Antibody Fv variants against a Polaromonas HPF/RaiA family protein

The target was an HPF/RaiA family ribosome-associated protein from Polaromonas sp.

Target sequence: MQVIFESRQPWLEELREFALRRVRQTTRPLGWLAPRARVRLSHVQGAHNGIDKRCEVELTAEGAGTVVITSIARDWGSALQSALARAVRALLLKLQPPHPPRRTIACQR

Starting heavy and light chains, each numbered sequentially: VH: QVQLKESGPGLVAPSQSLSITCTVSGFSLTDYGVHWVRQPPGKGLEWLGVIRASGSTAYNSALMSRLSINRDNSKSQVFLKLNSLQTDDTAIYYCARLDVAISPFFFYWGQGTLVTVSA VL: DIQMTQSPASLSASVGETVTITCRASENIDYYLAWYQHKQGKSPQLLVYNAPRRVEGVPSRFSGSGSGTQFSLKINSLQPEDFGSYYCQHSDDKSSTFGGGTKLEIK

Modelled complex:
Amino acid sequence: MQVIFESRQPWLEELREFALRRVRQTTRPLGWLAPRARVRLSHVQGAHNGIDKRCEVELTAEGAGTVVITSIARDWGSALQSALARAVRALLLKLQPPHPPRRTIACQR
Amino acid sequence: QVQLKESGPGLVAPSQSLSITCTVSGFSLTDYGVHWVRQPPGKGLEWLGVIRASGSTAYNSALMSRLSINRDNSKSQVFLKLNSLQTDDTAIYYCARLDVAISPFFFYWGQGTLVTVSA
Amino acid sequence: DIQMTQSPASLSASVGETVTITCRASENIDYYLAWYQHKQGKSPQLLVYNAPRRVEGVPSRFSGSGSGTQFSLKINSLQPEDFGSYYCQHSDDKSSTFGGGTKLEIK
């Protein structure tokens, strides 16, 4: 699985290694799709204590397309985990077949 | 529970090599790196280097010609080696770990081990 | 290399006083600065990180501030347990640098 990291802020190599491991762990159930991830880390002005962590996760998989999820939290671990969990869920929803219309007709309502 | 504990030789002669072991518990060395910091008597804290979860290392530029950090993941041990000892290498040596999900700073410290370099 | 200039090097104060310790970086480090307390015979303890954030359990009388190149640690209403040494630290993707330290002594 390819993982690309992007940051406009100083980047600690240990944080990169932690993030890579977390991405691979969270996307493991999707391994059969051979997904690719792009993770973008940045800072945003927070409501409390000034500075929050922003994590944007882009997951791309053949046959499912692309999802992009952004999460904000007080720390990188929380922001990353939230974005990853939501991205995996969103990608899985794209794989579900559409529900058929109701028989009495959703067609005429 | 995250714990780190240093174990060293106590007394070492000048020109010899120092070996200190950091034994960790509560986490895997494949998940978190371990840093080394020392404090000479009457002086401040000095960062020495790191071995990261990947096995990559980085060292304080002032010491990198004499310093190496290695590990044994199966024994949960990290090893500091400092060659060509001088008396000003006398210090308390600590191993430490980040809470990397939160910040690049040391939340966890060992108790420290005193190493005295003396003839 | 980034250098951290910490002042004062030593400081005498009485219980109940308020003190401020400063740390200056040689270049812009945004908010990547922490403060440690180091008492003799004990391990260093992280008090404040990412400039103003206190570690859980650290008393509210400790407050960090600053960004860019100038940072401070303020200790309101000193308690007997607050005497010891204090260090600032910058850390980035390549290295870690401590300030020279401030020894806080009881007057």

All structures were modelled and all effects derived by comparing predicted interfaces, with nothing measured.

1. Taken together, isoleucine in place of heavy Ala101 (CDR-H3) and phenylalanine in place of light Asp30 (CDR-L1) were predicted to disfavor binding strongly against the starting design, the first reference. Ala101 had rested on target Phe18 and formed backbone hydrogen bonds with target Trp76 and Gly77, while Asp30 grazed target Gln9 and Pro10. The variant could not be placed reliably, so crowding by either larger residue remained conjecture.

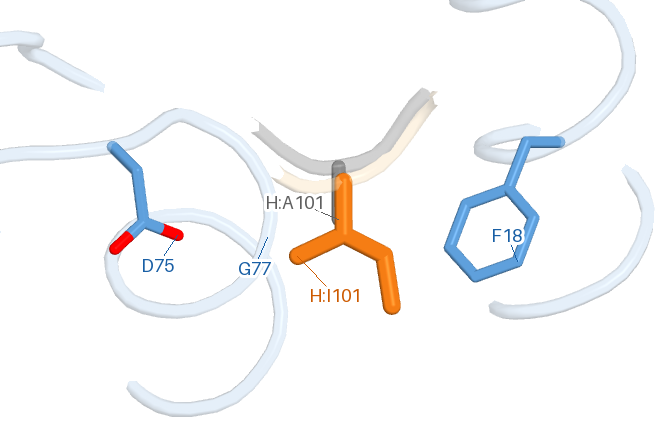
Isoleucine in place of heavy Ala101 near target Phe18, Asp75 and Gly77, with the old side chain gray, the new orange and the target blue. Throughout, dashed lines are the polar contacts of just the one model drawn; the text follows the consensus of the predictions, so the two can differ.

2. Histidine in place of heavy Gly33 (CDR-H1) and tryptophan in place of light Tyr31 (CDR-L1) gave a looser predicted binder than the reference. The glycine's backbone had hydrogen-bonded to target Glu14, and the tyrosine had bonded to target His43 and packed against it and Ile51. No dependable binding geometry emerged, and either ring may have been too bulky.

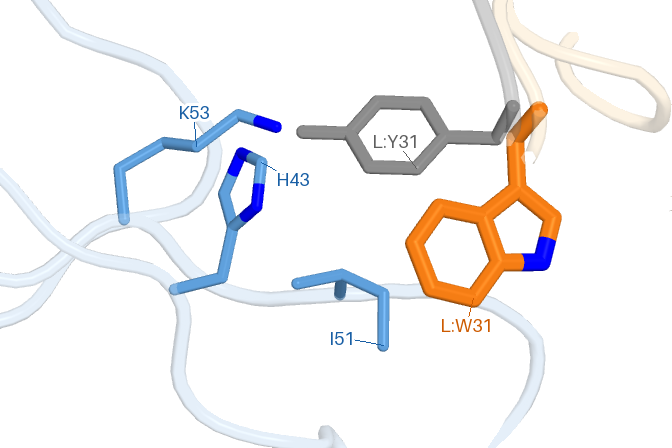
Tryptophan in place of light Tyr31, with target His43, Ile51 and Lys53.

3. Glycine in place of heavy Ala53 (CDR-H2), with aspartate in place of light Tyr32 (CDR-L1), improved predicted affinity. Glycine kept the backbone bond to target Glu17, and heavy Ser54 added another. Aspartate gave up the tyrosine's packing on target Pro10 and hydrogen bond to target His43, and light Asp93 loosened from target Leu12. These contacts did not readily explain the gain. The variant became the reference.

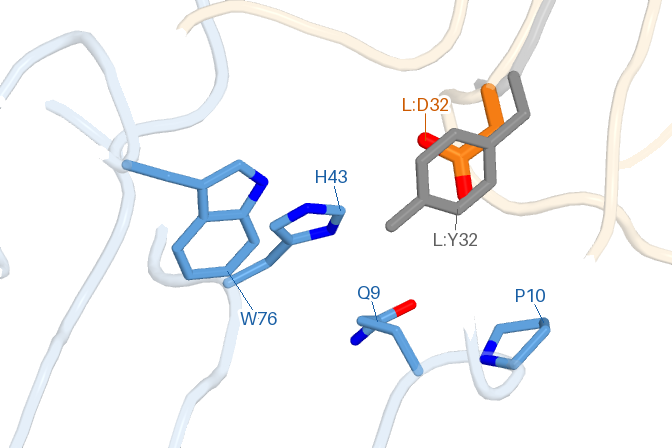
Aspartate in place of light Tyr32, with target Gln9, Pro10, His43 and Trp76.

4. Computed affinity with lysine in place of heavy Thr57 (CDR-H2) turned out essentially unchanged. Neither residue touched the target consistently, so the added charge presumably found no partner. The reference stood.

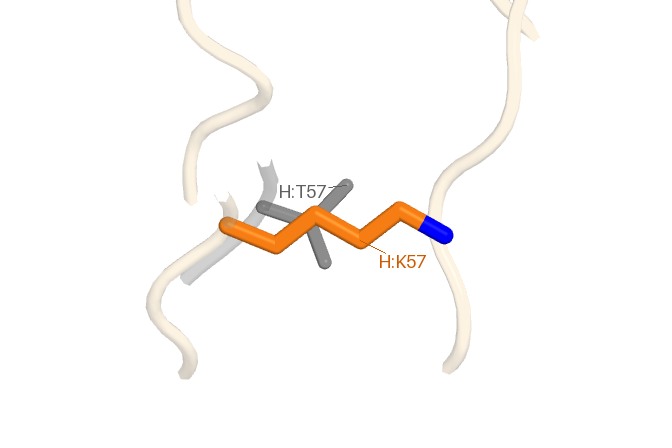
Lysine in place of heavy Thr57, with no target residue near enough to draw.

5. The predicted affinity conferred by proline in place of heavy Ala101 and arginine in place of light framework Tyr49 roughly equalled that of the reference, which was kept. Proline, which has no amide hydrogen, lost the backbone bonds to target Trp76 and Gly77 but packed against target Phe18 and Gly77. Light position 49 stayed out of contact. New contacts, heavy Ile102 with target Asp75 and light Asp30 with target Gln9, may have compensated.

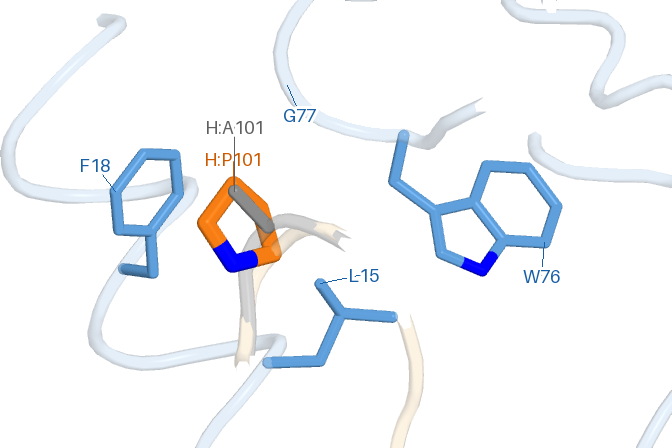
Proline in place of heavy Ala101, with target Leu15, Phe18, Trp76 and Gly77.

6. As a pair, asparagine in place of heavy Arg52 (CDR-H2) and leucine in place of light Tyr31 appeared to disfavor modelled binding. Arginine had lain against target Glu13 and Glu14, whereas asparagine reached only Glu13. Leucine preserved the packing on target Ile51. A long, positive side chain plausibly suited the acidic helix better, though its effect was not isolated.

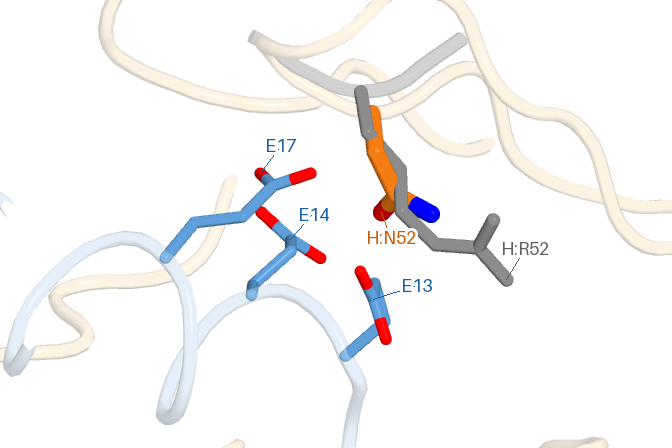
Asparagine in place of heavy Arg52, with target Glu13, Glu14 and Glu17.

7. Lysine in place of light Asn50 (CDR-L2) made a looser predicted binder. Asparagine had only brushed target Lys53, and lysine put a like charge beside it, suggesting repulsion. Light Arg53 also traded its salt bridge with target Asp52 for a bond to the backbone of target Arg74, and heavy Pro104 lost its packing on target Leu12.

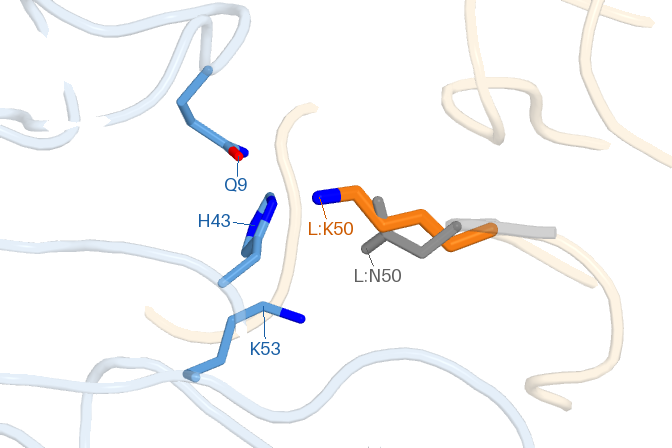
Lysine in place of light Asn50, with target Gln9, His43 and Lys53.

8. Glutamate in place of light Ser91 (CDR-L3) improved predicted affinity. Serine had made no lasting contact, and glutamate came near target Glu14, ordinarily an unfavorable pairing. Light Asn50, however, gained a hydrogen bond to target Lys53, so the benefit may have been indirect. This variant became the reference.

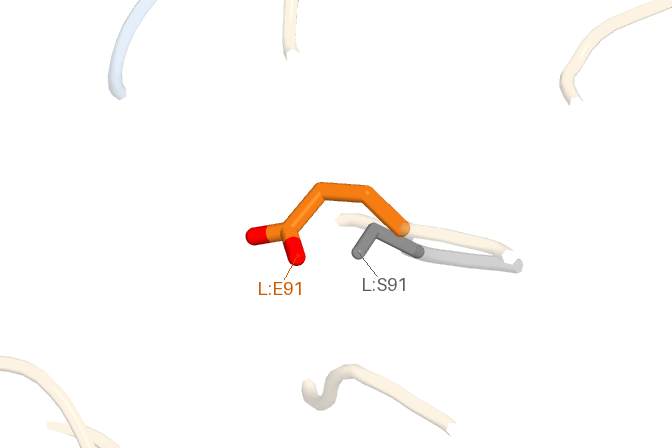
Glutamate in place of light Ser91, with no target residue near enough to draw.

9. With glycine in place of heavy Ala101 and aspartate in place of heavy Ser103, both in CDR-H3, computed affinity turned out higher. Glycine surrendered the packing on target Phe18 but kept the backbone bonds to target Trp76 and Gly77. Where serine had skimmed target Lys53, aspartate formed a salt bridge, a plausible but unisolated source of the gain. Light Asp30 and Asn50 lost hydrogen bonds to target His43 and Lys53 respectively, while light Arg53 neared target Lys53 and bonded to the backbone of target Arg74. Both replacements entered the reference.

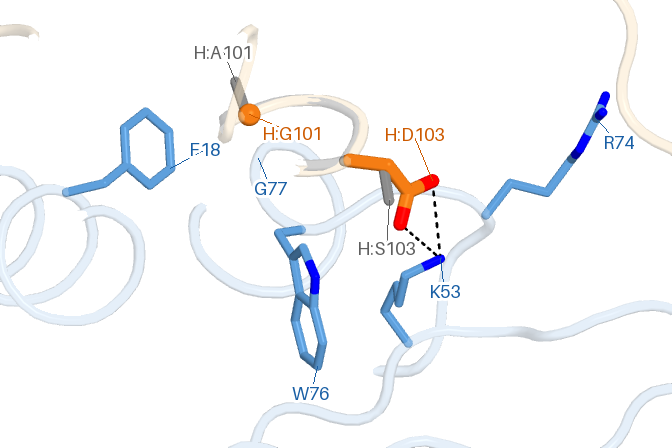
Glycine in place of heavy Ala101 and aspartate in place of heavy Ser103, with target Phe18, Lys53, Arg74, Trp76 and Gly77.

10. The predicted affinity conferred by methionine in place of heavy Pro104 (CDR-H3) and isoleucine in place of light Asp93 (CDR-L3) trailed that of the reference. Methionine extended proline's contact with target Leu12 to Glu14 and Leu15, and isoleucine packed on target Pro10 and Trp11, which aspartate had only grazed. The extra packing did not pay, perhaps because proline had stiffened the loop or because heavy Ser54 lost its backbone bond to target Glu17.

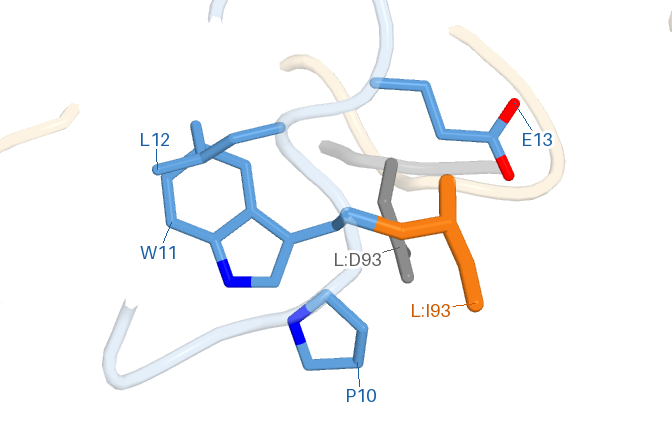
Isoleucine in place of light Asp93, with target Pro10, Trp11, Leu12 and Glu13.

11. Taken together, leucine in place of light Arg54 and alanine in place of light Val55 appeared neutral for predicted binding. Neither CDR-L2 position held a contact before or after. Heavy Ile102 settled against target Asp75 without evident benefit, and the reference stayed.

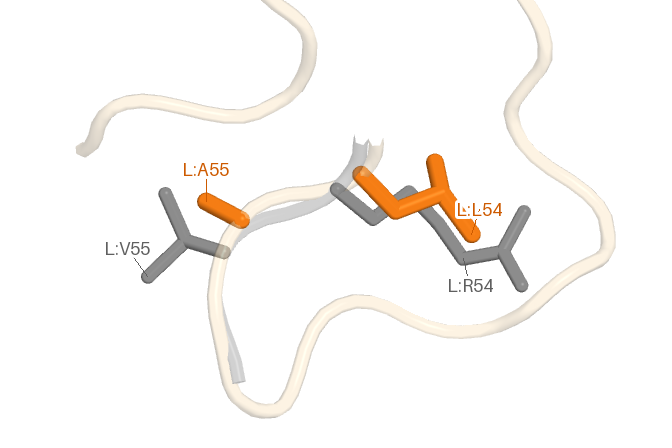
Leucine in place of light Arg54 and alanine in place of light Val55, with no target residue near enough to draw.

12. Valine in place of heavy Leu29 (CDR-H1) and aspartate in place of light Lys94 (CDR-L3) gave about as tight a predicted binder as the reference. Neither site engaged the target, which probably explained why even a charge reversal was tolerated. Neither replacement was kept.

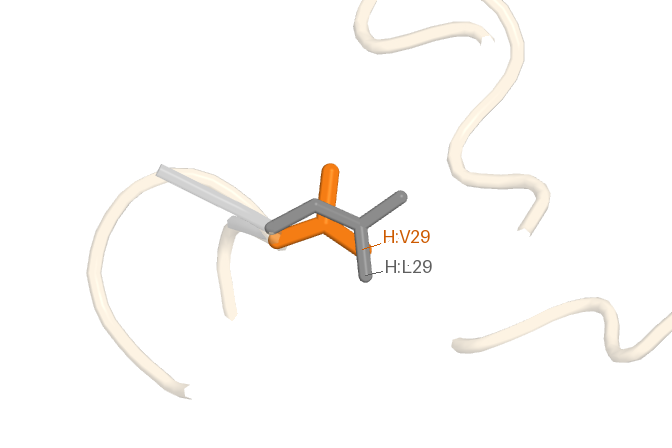
Valine in place of heavy Leu29, with no target residue near enough to draw.

13. Asparagine in place of heavy Asp99 (CDR-H3), again with aspartate in place of light Lys94, left expected affinity about as it was. Both positions remained without steady contacts. Heavy Tyr32 and Ile102 gained packing on target Phe18 and Asp75 respectively, while heavy Ser54 lost its backbone bond to target Glu17. The reference was retained.

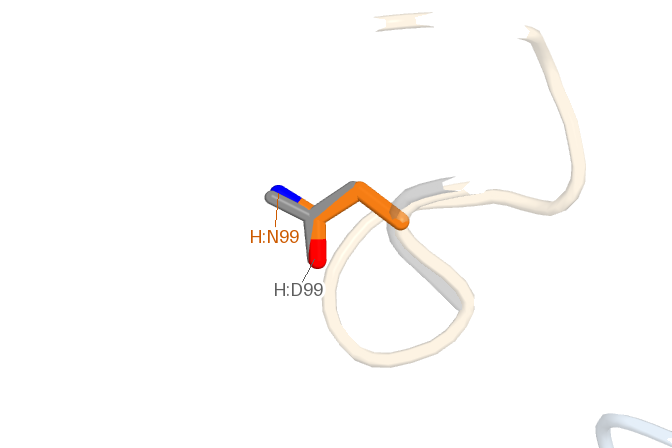
Asparagine in place of heavy Asp99, with no target residue near enough to draw.

14. Computed affinity with valine in place of heavy Gly33 and proline in place of light Ala51 (CDR-L2) turned out far lower. Glycine had bonded to target Glu14, alanine had lightly touched target Asn49, and the variant yielded no trustworthy complex. As with histidine, a side chain at heavy position 33 may have obstructed Glu14, although proline could also have distorted its loop.

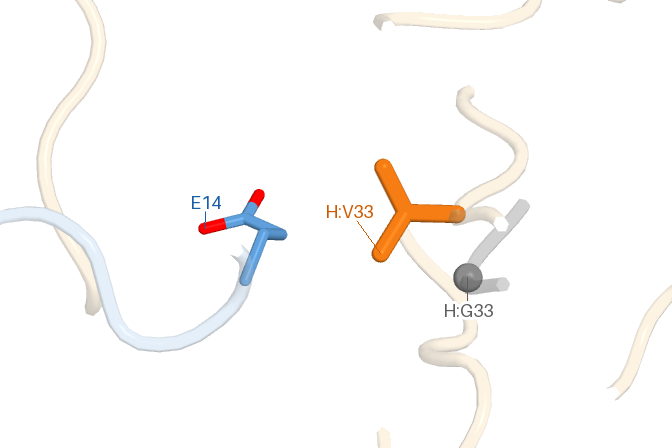
Valine in place of heavy Gly33, with target Glu14.

15. The predicted affinity conferred by alanine in place of heavy Gly53 and threonine in place of light Asp92 (CDR-L3) roughly matched that of the reference, which stood. Alanine kept the backbone bond to target Glu17, and threonine, like aspartate, only brushed target Leu12. Restoring alanine at no apparent cost hinted that variant 3 owed more to light Asp32, without proving it.

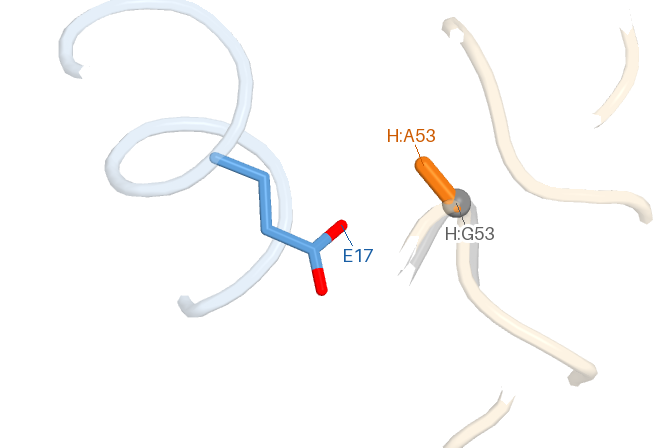
Alanine in place of heavy Gly53, with target Glu17.

The best design was variant 9, carrying heavy Gly53, Gly101 and Asp103 and light Asp32 and Glu91. Its predicted binding was far better than the starting design's, with moderate confidence in the interface.

Final sequences: VH: QVQLKESGPGLVAPSQSLSITCTVSGFSLTDYGVHWVRQPPGKGLEWLGVIRGSGSTAYNSALMSRLSINRDNSKSQVFLKLNSLQTDDTAIYYCARLDVGIDPFFFYWGQGTLVTVSA VL: DIQMTQSPASLSASVGETVTITCRASENIDYDLAWYQHKQGKSPQLLVYNAPRRVEGVPSRFSGSGSGTQFSLKINSLQPEDFGSYYCQHEDDKSSTFGGGTKLEIK

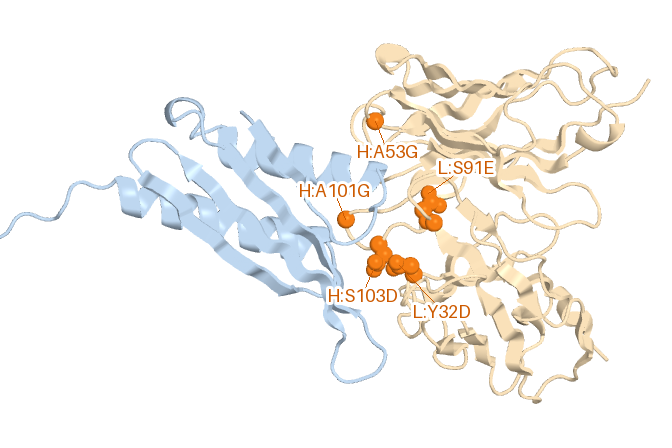
The final complex, with the target pale blue, the binder pale orange and side chains differing from the start as orange spheres.

The predictions favored polar partners along the target's helix: heavy Gly33 and His35 bonding to Glu14, heavy Arg52 against Glu13 and Glu14, a small heavy residue 53 and Ser54 at Glu17, and heavy Asp31 pairing with Arg21. Nonpolar packing came from heavy Leu98 and Val100 against target Glu14, Val100 against target Phe18, and heavy Pro104 against target Leu12. Light Tyr31 covered target Gln45, Asn49 and Ile51, and heavy position 101 accepted compact residues beside target Trp76 and Gly77.

Near target Lys53, the predictions favored an acid at heavy 103 and disfavored lysine at light 50. They also favored glutamate at light 91 and possibly aspartate at light 32, for unclear reasons. Paired replacements argued more tentatively against any side chain at heavy 33, bulk at heavy 101, and giving up heavy Arg52, light Tyr31 or heavy Pro104. Added hydrophobic contact was no guarantee of better predicted binding.